The target is a FIST domain-containing protein from Pseudomonadota.

Target sequence: MLHTTLISPHPETPTFLLTCTHTLQRTVIDPIHPAAVQDALGSQHLDLILLTAATELTLAAAEILHHRTGAPVLASNTLNETALPVARYLTDGEVVGLGPLAQTIYIPEGDIMCYALGSEGLLFTGPLFAGGATKHKANRTAIAKLGILPPDTTTHGGSTQGLPLGPLLEK

Starting nanobody (VHH) sequence: QVQLAESGGGLVQPGGSLRLSCSASGGFSDFLEVGWYRQAPGKQRELVASILLVRDPITNYADSVKGRFTISRDNVEKRVYLEMNNLKPEDTAVYYCNAYRRGRDYWGQGTQVTVSS

Computed backbone of the complex, before any changes:
């Protein structure tokens, strides 16, 4: 079972801390305030940093958080930022262990890496739906790739925190 | 080598205000984050406020100081400030400036803030 905590709200890349209740593995997705993540962790270990998008905020926070915690950073292989020490570059359709397994789903429009946790009914989309669901109706890649997931999949990202996936993909 | 210096600490009555200042030799242009931490006697050092120095800087505050404290950067004076208002005895601590640059954290020597009648 995976506990999901919103650490830092943001219209495009909200920060989520994930804790596997079985293994106690802790993963942060899209850090934007490294100190806020450290506060939420307390003395607990951070095992992984995942990026859905390479923004000035997520890149800066990931660099700082990696330096302070030692947690490896994983990001899309389309990232060409040289200052961030990425431990593993990700491609579409890979598997990442968060305790539960996440599958990567790459959306070229916007250069976004989504993380789908099928066993948990969770999807992390970063900025994909930022600005509301109606602004994404023309994204055929997202409809094709995400539409195979159950429509009641809980979706977390900018403007979409805790929303079912089906309505987000309509129109 | 980067050196950080804090100033602005002192004794103040409850409800009062202080402004702390942090300077870096050469300014903060290459720094990615500046933060204020505090340590009261017998307690662990805790985050007070931080500012991420991206193009549109973003700030973060501990819950205990939200609405009372403001972190800001002044590029002209090459300083980072902590404006502390409505001070309480619980804010009594040594306050430290921290700054991150290119894989390293730097710390100042600390400045004492005492809130007492």
């Amino acid at each position: 079972m995976l506990h999901t905590t919103l650490i830092s709200p943001h219209p495009e890349t909200p920060t989520f801390l994930l804790t596997c209740t079985h293994t106690l593995q802790r993963t942060v997705i899209d850090p934007i305030h490294p100190a806020a993540v450290q506060d939420a962790l307390g003395s607990q270990h951070l095992d992984l940093i995942l990026l859905t998008a390479a923004t000035e905020l997520t890149l800066a926070a990931a660099e700082i958080l990696h330096h302070r915690t030692g947690a490896p950073v994983l990001a899309s292989n389309t990232l060409n930022e040289t200052a961030l020490p990425v431990a593993r570059y990700l491609t579409d359709g890979e598997v990442v262990g968060l305790g539960p397994l996440a599958q990567t789903i790459y959306i070229p429009e916007g250069d976004i890496m989504c993380y789908a946790l099928g066993s948990e009914g969770l999807l992390f989309t970063g900025p994909l739906f930022a600005g509301g669901a109606t602004k994404h109706k023309a994204n055929r890649t997202a409809i094709a790739k995400l539409g195979i997931l159950p429509p009641d999949t809980t979706t977390h990202g900018g403007s979409t925190q805790g929303l079912p996936l089906g309505p987000l993909l309509e129109k | 080598q980067v050196q950080l210096a804090e100033s602005g600490g002192g004794l103040v009555q409850p409800g009062g205000s202080l402004r702390l200042s942090c300077s870096a030799s050469g300014g903060f242009s290459d720094f990615l984050e500046v933060g204020w931490y505090r340590q009261a006697p017998g307690k662990q050092r805790e985050l007070v406020a931080s500012i991420l120095l991206v193009r549109d800087p973003i700030t973060n505050y501990a819950d205990s100081v939200k609405g009372r404290f403001t972190i800001s950067r002044d590029n002209v004076e090459k300083r980072v400030y902590l404006e502390m208002n409505n001070l309480k005895p619980e804010d009594t601590a040594v306050y430290y400036c921290n700054a991150y640059r290119r894989g390293r954290d730097y710390w100042g020597q600390g400045t004492q803030v005492t809130v007492s009648s």

All structures and outcomes described here are computed predictions, not experimental measurements.

## Step 1: Asp105 to Thr

Binder Asp105 (numbered sequentially along the chain) lies in CDR3, hydrogen bonding to target His67 and forming a salt bridge with target Arg68. Its mutation to Thr is predicted to destabilize the complex greatly, so the starting design remains the running best. No reliable binding geometry emerges, perhaps because threonine cannot reproduce aspartate's fit against these residues.

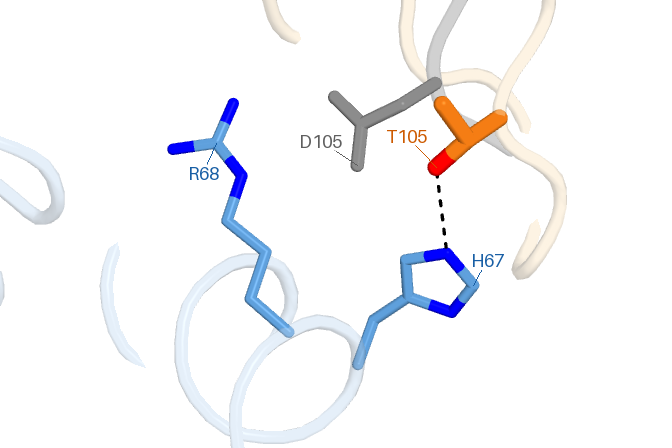
Binder Asp105 (gray) to Thr (orange), with target His67 and Arg68 in blue. Dashes in these pictures mark polar contacts in a single prediction; only those that persist from model to model count as bonds in the text.

## Step 2: Arg102 to Trp

Arg102 of CDR3, which only grazes target Glu63, becomes Trp. The calculation strongly disfavors the mutation. The variant cannot be placed with confidence, and so faint an original contact does not explain so large a loss.

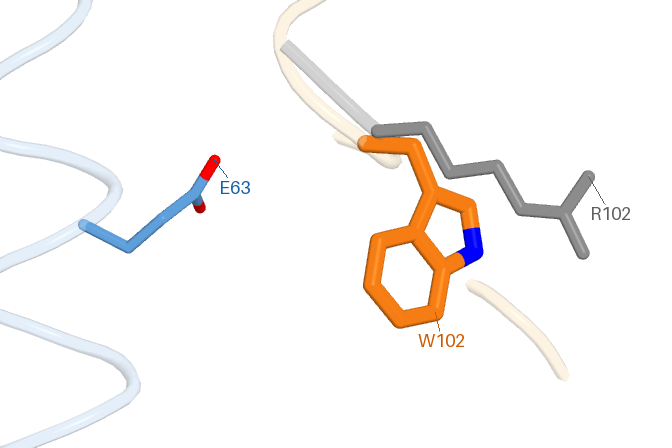
Binder Arg102 to Trp, beside target Glu63.

## Step 3: Thr59 to Ile

In CDR2, Ile replaces Thr59, a residue in marginal contact with target His33. The variant is predicted to bind more weakly than the running best. Ile59 remains marginal, while binder Leu52 gains contact with target Pro34 and binder Ile58 loses target Ile32. The cost may arise from this shift in neighboring packing.

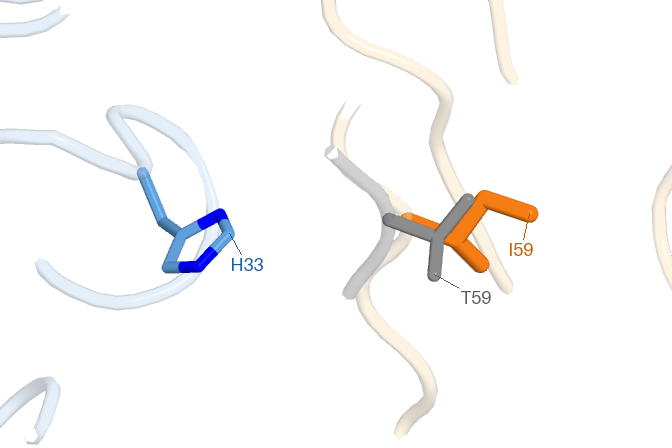
Binder Thr59 to Ile, beside target His33.

## Step 4: Asp105 to Gly

Binder Asp105, the partner of target His67 and Arg68, is changed to Gly. A large destabilization is predicted. No dependable arrangement of the complex is found, plausibly because glycine removes the interacting side chain and loosens the loop.

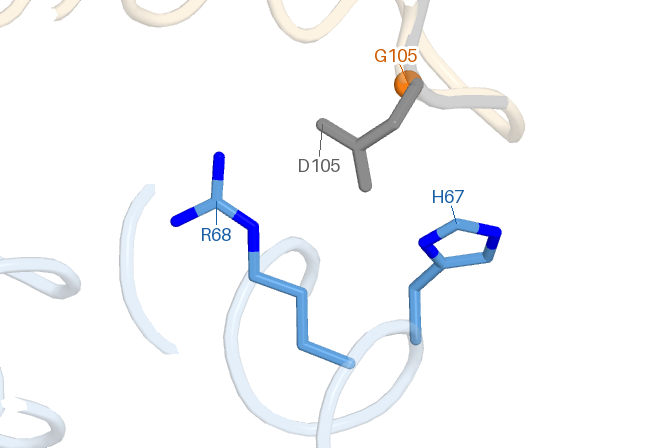
Binder Asp105 to Gly, with target His67 and Arg68.

## Step 5: Asp105 to Glu

Mutating binder Asp105 to Glu lengthens the acidic side chain facing target His67 and Arg68. This is heavily disfavored by the calculation. Glu105 keeps the salt bridge but touches His67 without hydrogen bonding, and binder Ile58 and Asn60 lose contact with target Ile32 and His33, respectively. Charge alone seems insufficient, and the extra methylene may displace the binder.

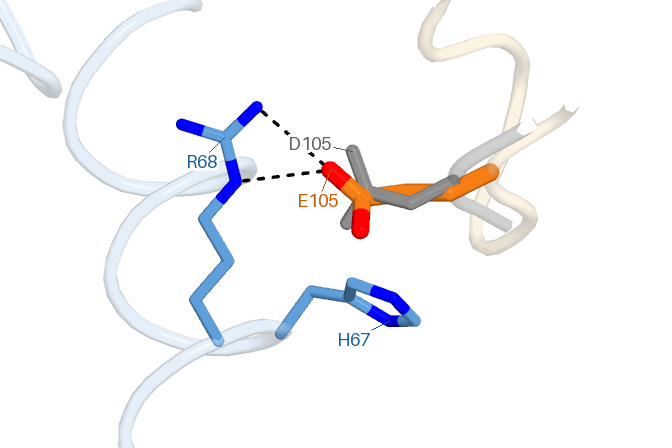
Binder Asp105 to Glu, with target His67 and Arg68.

## Step 6: Gly103 to Arg

Gly103 of CDR3, whose backbone hydrogen bonds to target His67, becomes Arg. The mutation is predicted to stabilize the complex and is carried into the running best. The backbone bond persists, and binder Leu52 now rests against target Leu57. Arginine makes no clear new contact, though it might restrain the loop or complement the charge of nearby target Glu63.

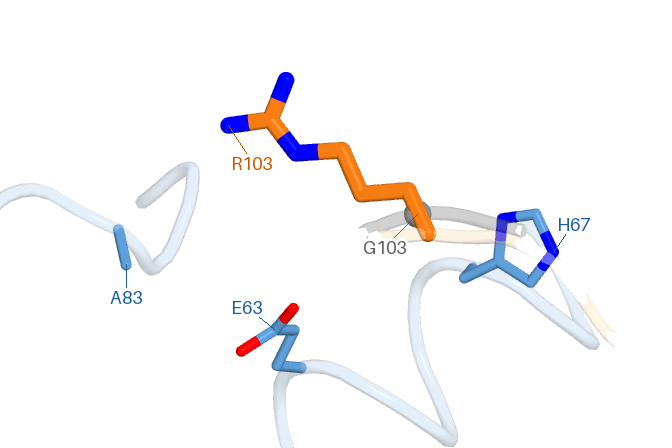
Binder Gly103 to Arg, with target Glu63, His67 and Ala83.

## Step 7: Ile58 to Glu

Glu replaces CDR2 Ile58, which lies against target Ile32, His33 and Leu57. Predicted binding is weaker than for the running best. Glu58 retains His33 and Leu57 but loses Ile32. Binder Glu33 also leaves target Pro34, and binder Thr59 loses a backbone hydrogen bond to target His33. This largely nonpolar patch probably accommodates a carboxylate poorly.

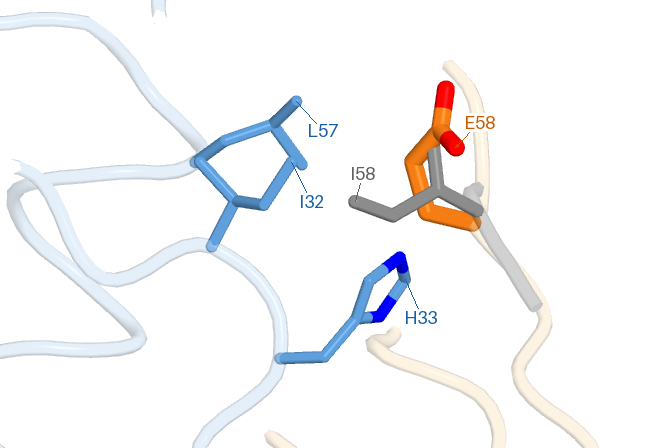
Binder Ile58 to Glu, with target Ile32, His33 and Leu57.

## Step 8: Glu33 to Pro

CDR1 Glu33 touches target Pro34 and forms a salt bridge with target Arg68. Changing it to Pro is predicted to destabilize the complex severely. Pro33 contacts target Ile64 instead, and the interface rearranges, with binder Leu32, Leu52 and Val54 losing packing. New interactions, including a salt bridge from binder Arg103 to target Glu63, apparently cannot offset the lost charge pair and proline's backbone constraint.

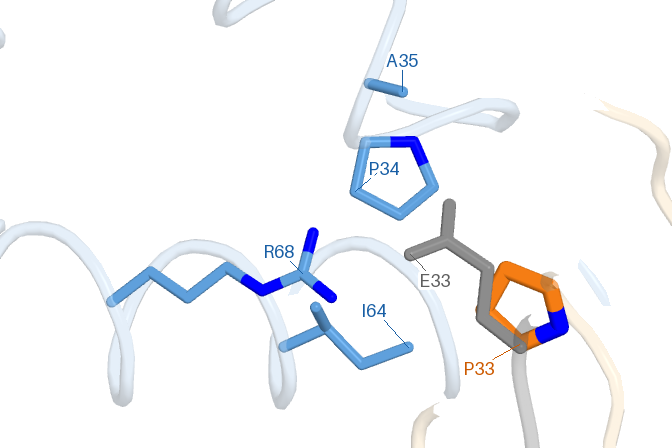
Binder Glu33 to Pro, with target Pro34, Ala35, Ile64 and Arg68.

## Step 9: Arg55 to Leu

Arg55 in CDR2 engages target Glu56 through a backbone hydrogen bond and a salt bridge. Its mutation to Leu is disfavored by the calculation. Leu55 keeps only the backbone bond, and binder Thr59 loses its bond to target His33. A nonpolar side chain is probably a poor neighbor for the target carboxylate.

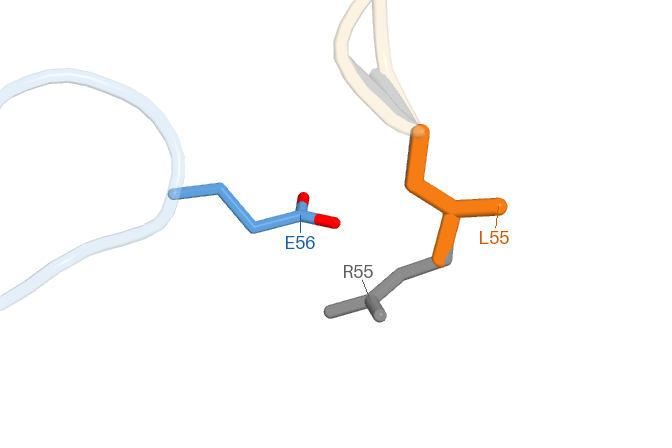
Binder Arg55 to Leu, beside target Glu56.

## Step 10: Asp105 to Glu with Arg103 present

Binder Asp105, salt-bridged to target Arg68, again becomes Glu, now in the design carrying Arg103. The variant is predicted to bind far more weakly. The bridge survives and binder Arg103 hydrogen bonds to the backbone of target Ala83, but binder Glu33 and Leu52 lose packing. As in step 5, the longer side chain seems to disturb contacts elsewhere.

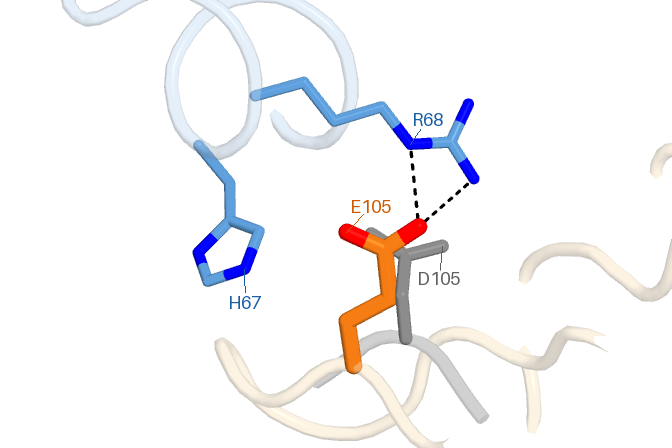
Binder Asp105 to Glu, with target His67 and Arg68.

## Step 11: Asp105 to Tyr

Tyr takes the place of binder Asp105, the charge partner of target Arg68. The calculation disfavors this by a wide margin. It yields no trustworthy placement of the binder, suggesting that a bulky neutral ring cannot stand in for a short acid.

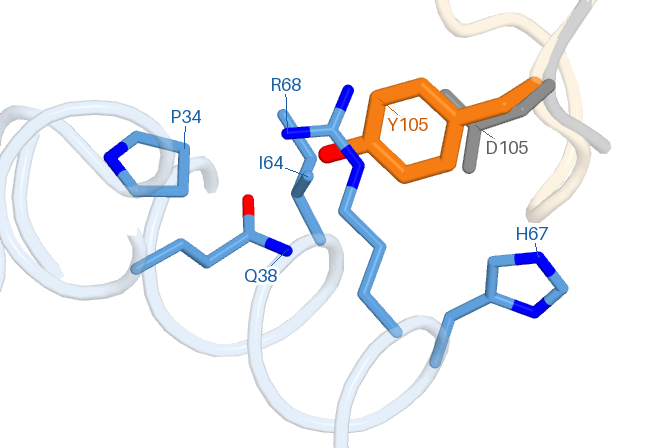
Binder Asp105 to Tyr, overlaid on the earlier design's pose, with target Pro34, Gln38, Ile64, His67 and Arg68.

## Step 12: Tyr100 to Ser

CDR3 Tyr100 hydrogen bonds to target Glu63 and lies against target Ile64 and His67. Mutation to Ser is predicted to destabilize the complex markedly. Ser100 hydrogen bonds to target Arg68 and the binder shifts, with CDR1 gaining contacts at target His33 and Pro34 as CDR2 loses packing at target Glu56, Leu57 and Ala60. The ring likely helps set the binder's orientation.

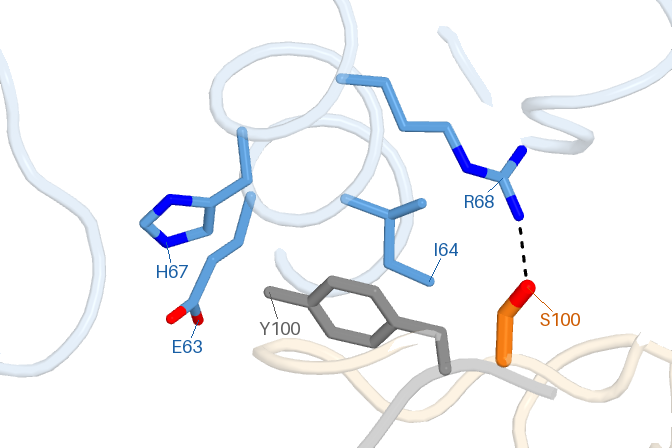
Binder Tyr100 to Ser, with target Glu63, Ile64, His67 and Arg68.

## Step 13: Leu32 to Glu

Leu32 of CDR1, in contact with target Ala60 and Ile64, becomes Glu. This variant is predicted to bind more tightly and becomes the running best. Glu32 sits near the like charge of target Glu63, so its own contacts do not explain the gain. New packing of binder Glu33 against target Ala35 and binder Tyr100 against target Arg68 may contribute, although binder Leu52 loses contacts and Tyr100 gives up its bond to Glu63.

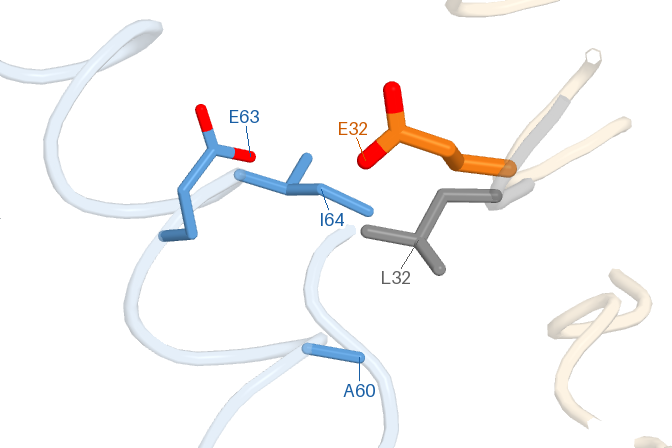
Binder Leu32 to Glu, with target Ala60, Glu63 and Ile64.

## Step 14: Arg55 to Ser

In the running best, binder Arg55 holds target Glu56 only through a backbone hydrogen bond. Its mutation to Ser is favored by the calculation and carried forward. Ser55 preserves that bond and adds another from its side chain. A short hydroxyl donor appears to suit the carboxylate in a way that leucine does not.

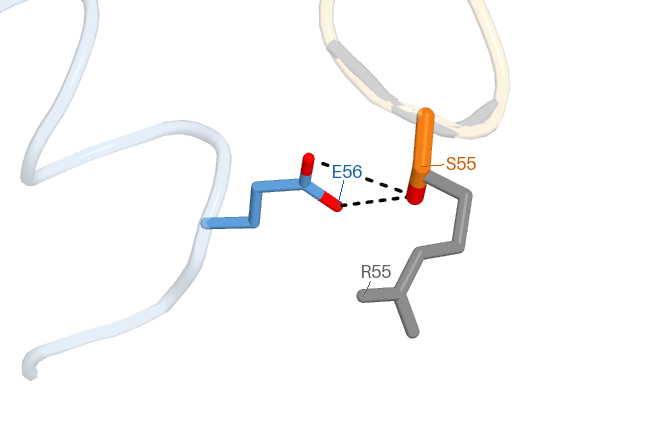
Binder Arg55 to Ser, beside target Glu56.

## Step 15: Tyr100 to Phe

Binder Tyr100, now resting against target Ile64 and Arg68, is changed to Phe. Predicted stability is essentially unchanged, and the running best keeps Tyr. Phe100 maintains both contacts and adds target His67, while binder Leu47 loses a backbone hydrogen bond to target Asp39. Together with step 12, this suggests that the ring matters more than the hydroxyl.

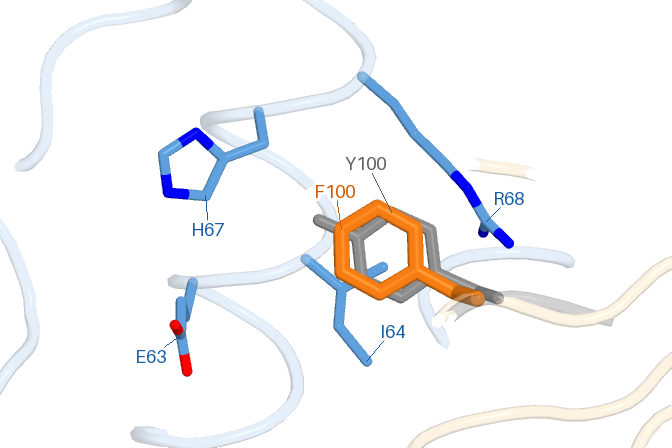
Binder Tyr100 to Phe, with target Glu63, Ile64, His67 and Arg68.

## Step 16: Ser50 to Arg

Arg replaces CDR2 Ser50, which lightly brushes target His33 and Ala35. Much weaker binding is predicted. The variant has no well-defined binding mode, possibly because arginine is too large for the space beside these residues.

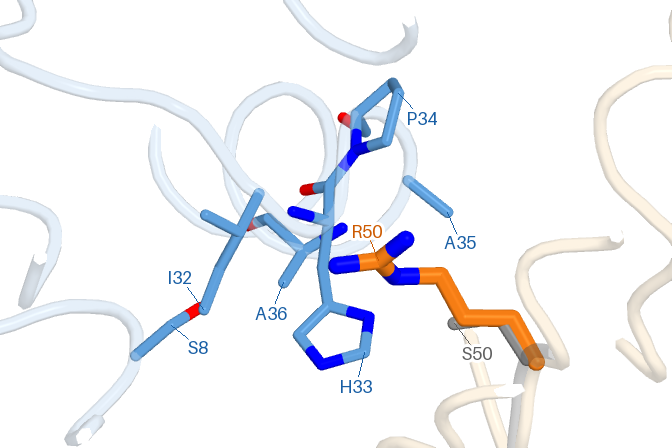
Binder Ser50 to Arg, overlaid on the earlier design's pose, with target Ser8 and Ile32 through Ala36.

## Step 17: Thr59 to His

Binder Thr59, whose backbone now hydrogen bonds to target His33, becomes His. The mutation is strongly disfavored by the calculation. No convincing complex results, which a backbone contact alone does not explain. Since Ile is also disfavored, threonine may support the local backbone shape.

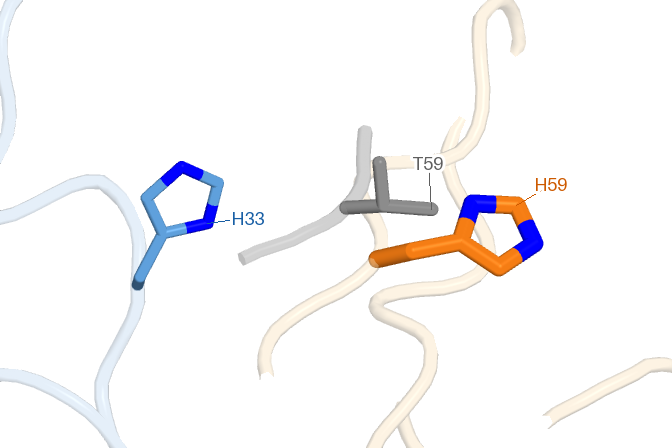
Binder Thr59 to His, beside target His33.

## The resulting design and the target's preferences

The overall best design carries Gly103 to Arg, Leu32 to Glu and Arg55 to Ser. Its interface is modelled with confidence, and it is predicted to bind far more tightly than the starting nanobody.

Final sequence: QVQLAESGGGLVQPGGSLRLSCSASGGFSDFEEVGWYRQAPGKQRELVASILLVSDPITNYADSVKGRFTISRDNVEKRVYLEMNNLKPEDTAVYYCNAYRRRRDYWGQGTQVTVSS

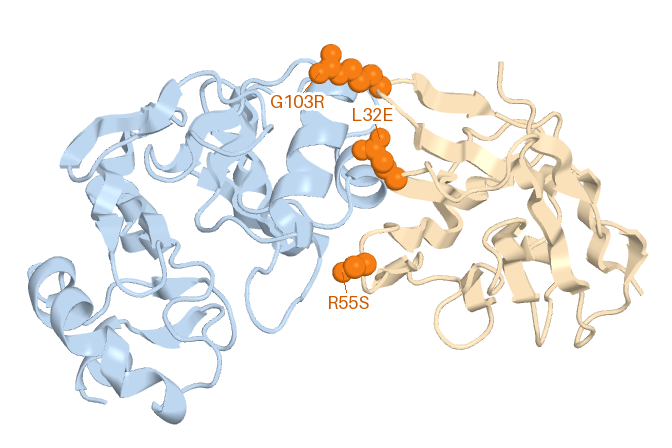
The final complex, with the target pale blue, the binder pale orange and the mutated side chains as orange spheres.

Along the target helix bearing Ile64, His67 and Arg68, the predictions favor binder Glu33 and Asp105 as charge partners for Arg68, with an aromatic ring at binder position 100 covering Ile64. They also favor binder Arg103, which hydrogen bonds to His67, and Glu32, which touches Ile64 in the final model, although its advantage remains unexplained.

Around target Ile32, His33, Glu56 and Leu57, the predictions favor nonpolar Ile at binder position 58, Thr at 59 and a small hydrogen bond donor at 55. Binder Leu47, Val54 and Asn60 also line the interface but are untested.

The calculation disfavors every tested replacement of binder Asp105, even Glu. It also argues against removing the ring at binder position 100, or introducing Pro at 33, Leu at 55, Glu at 58, and Ile or His at 59. Light contact does not guarantee tolerance, since Ser50 to Arg and Arg102 to Trp in the binder are both predicted to destabilize the complex greatly.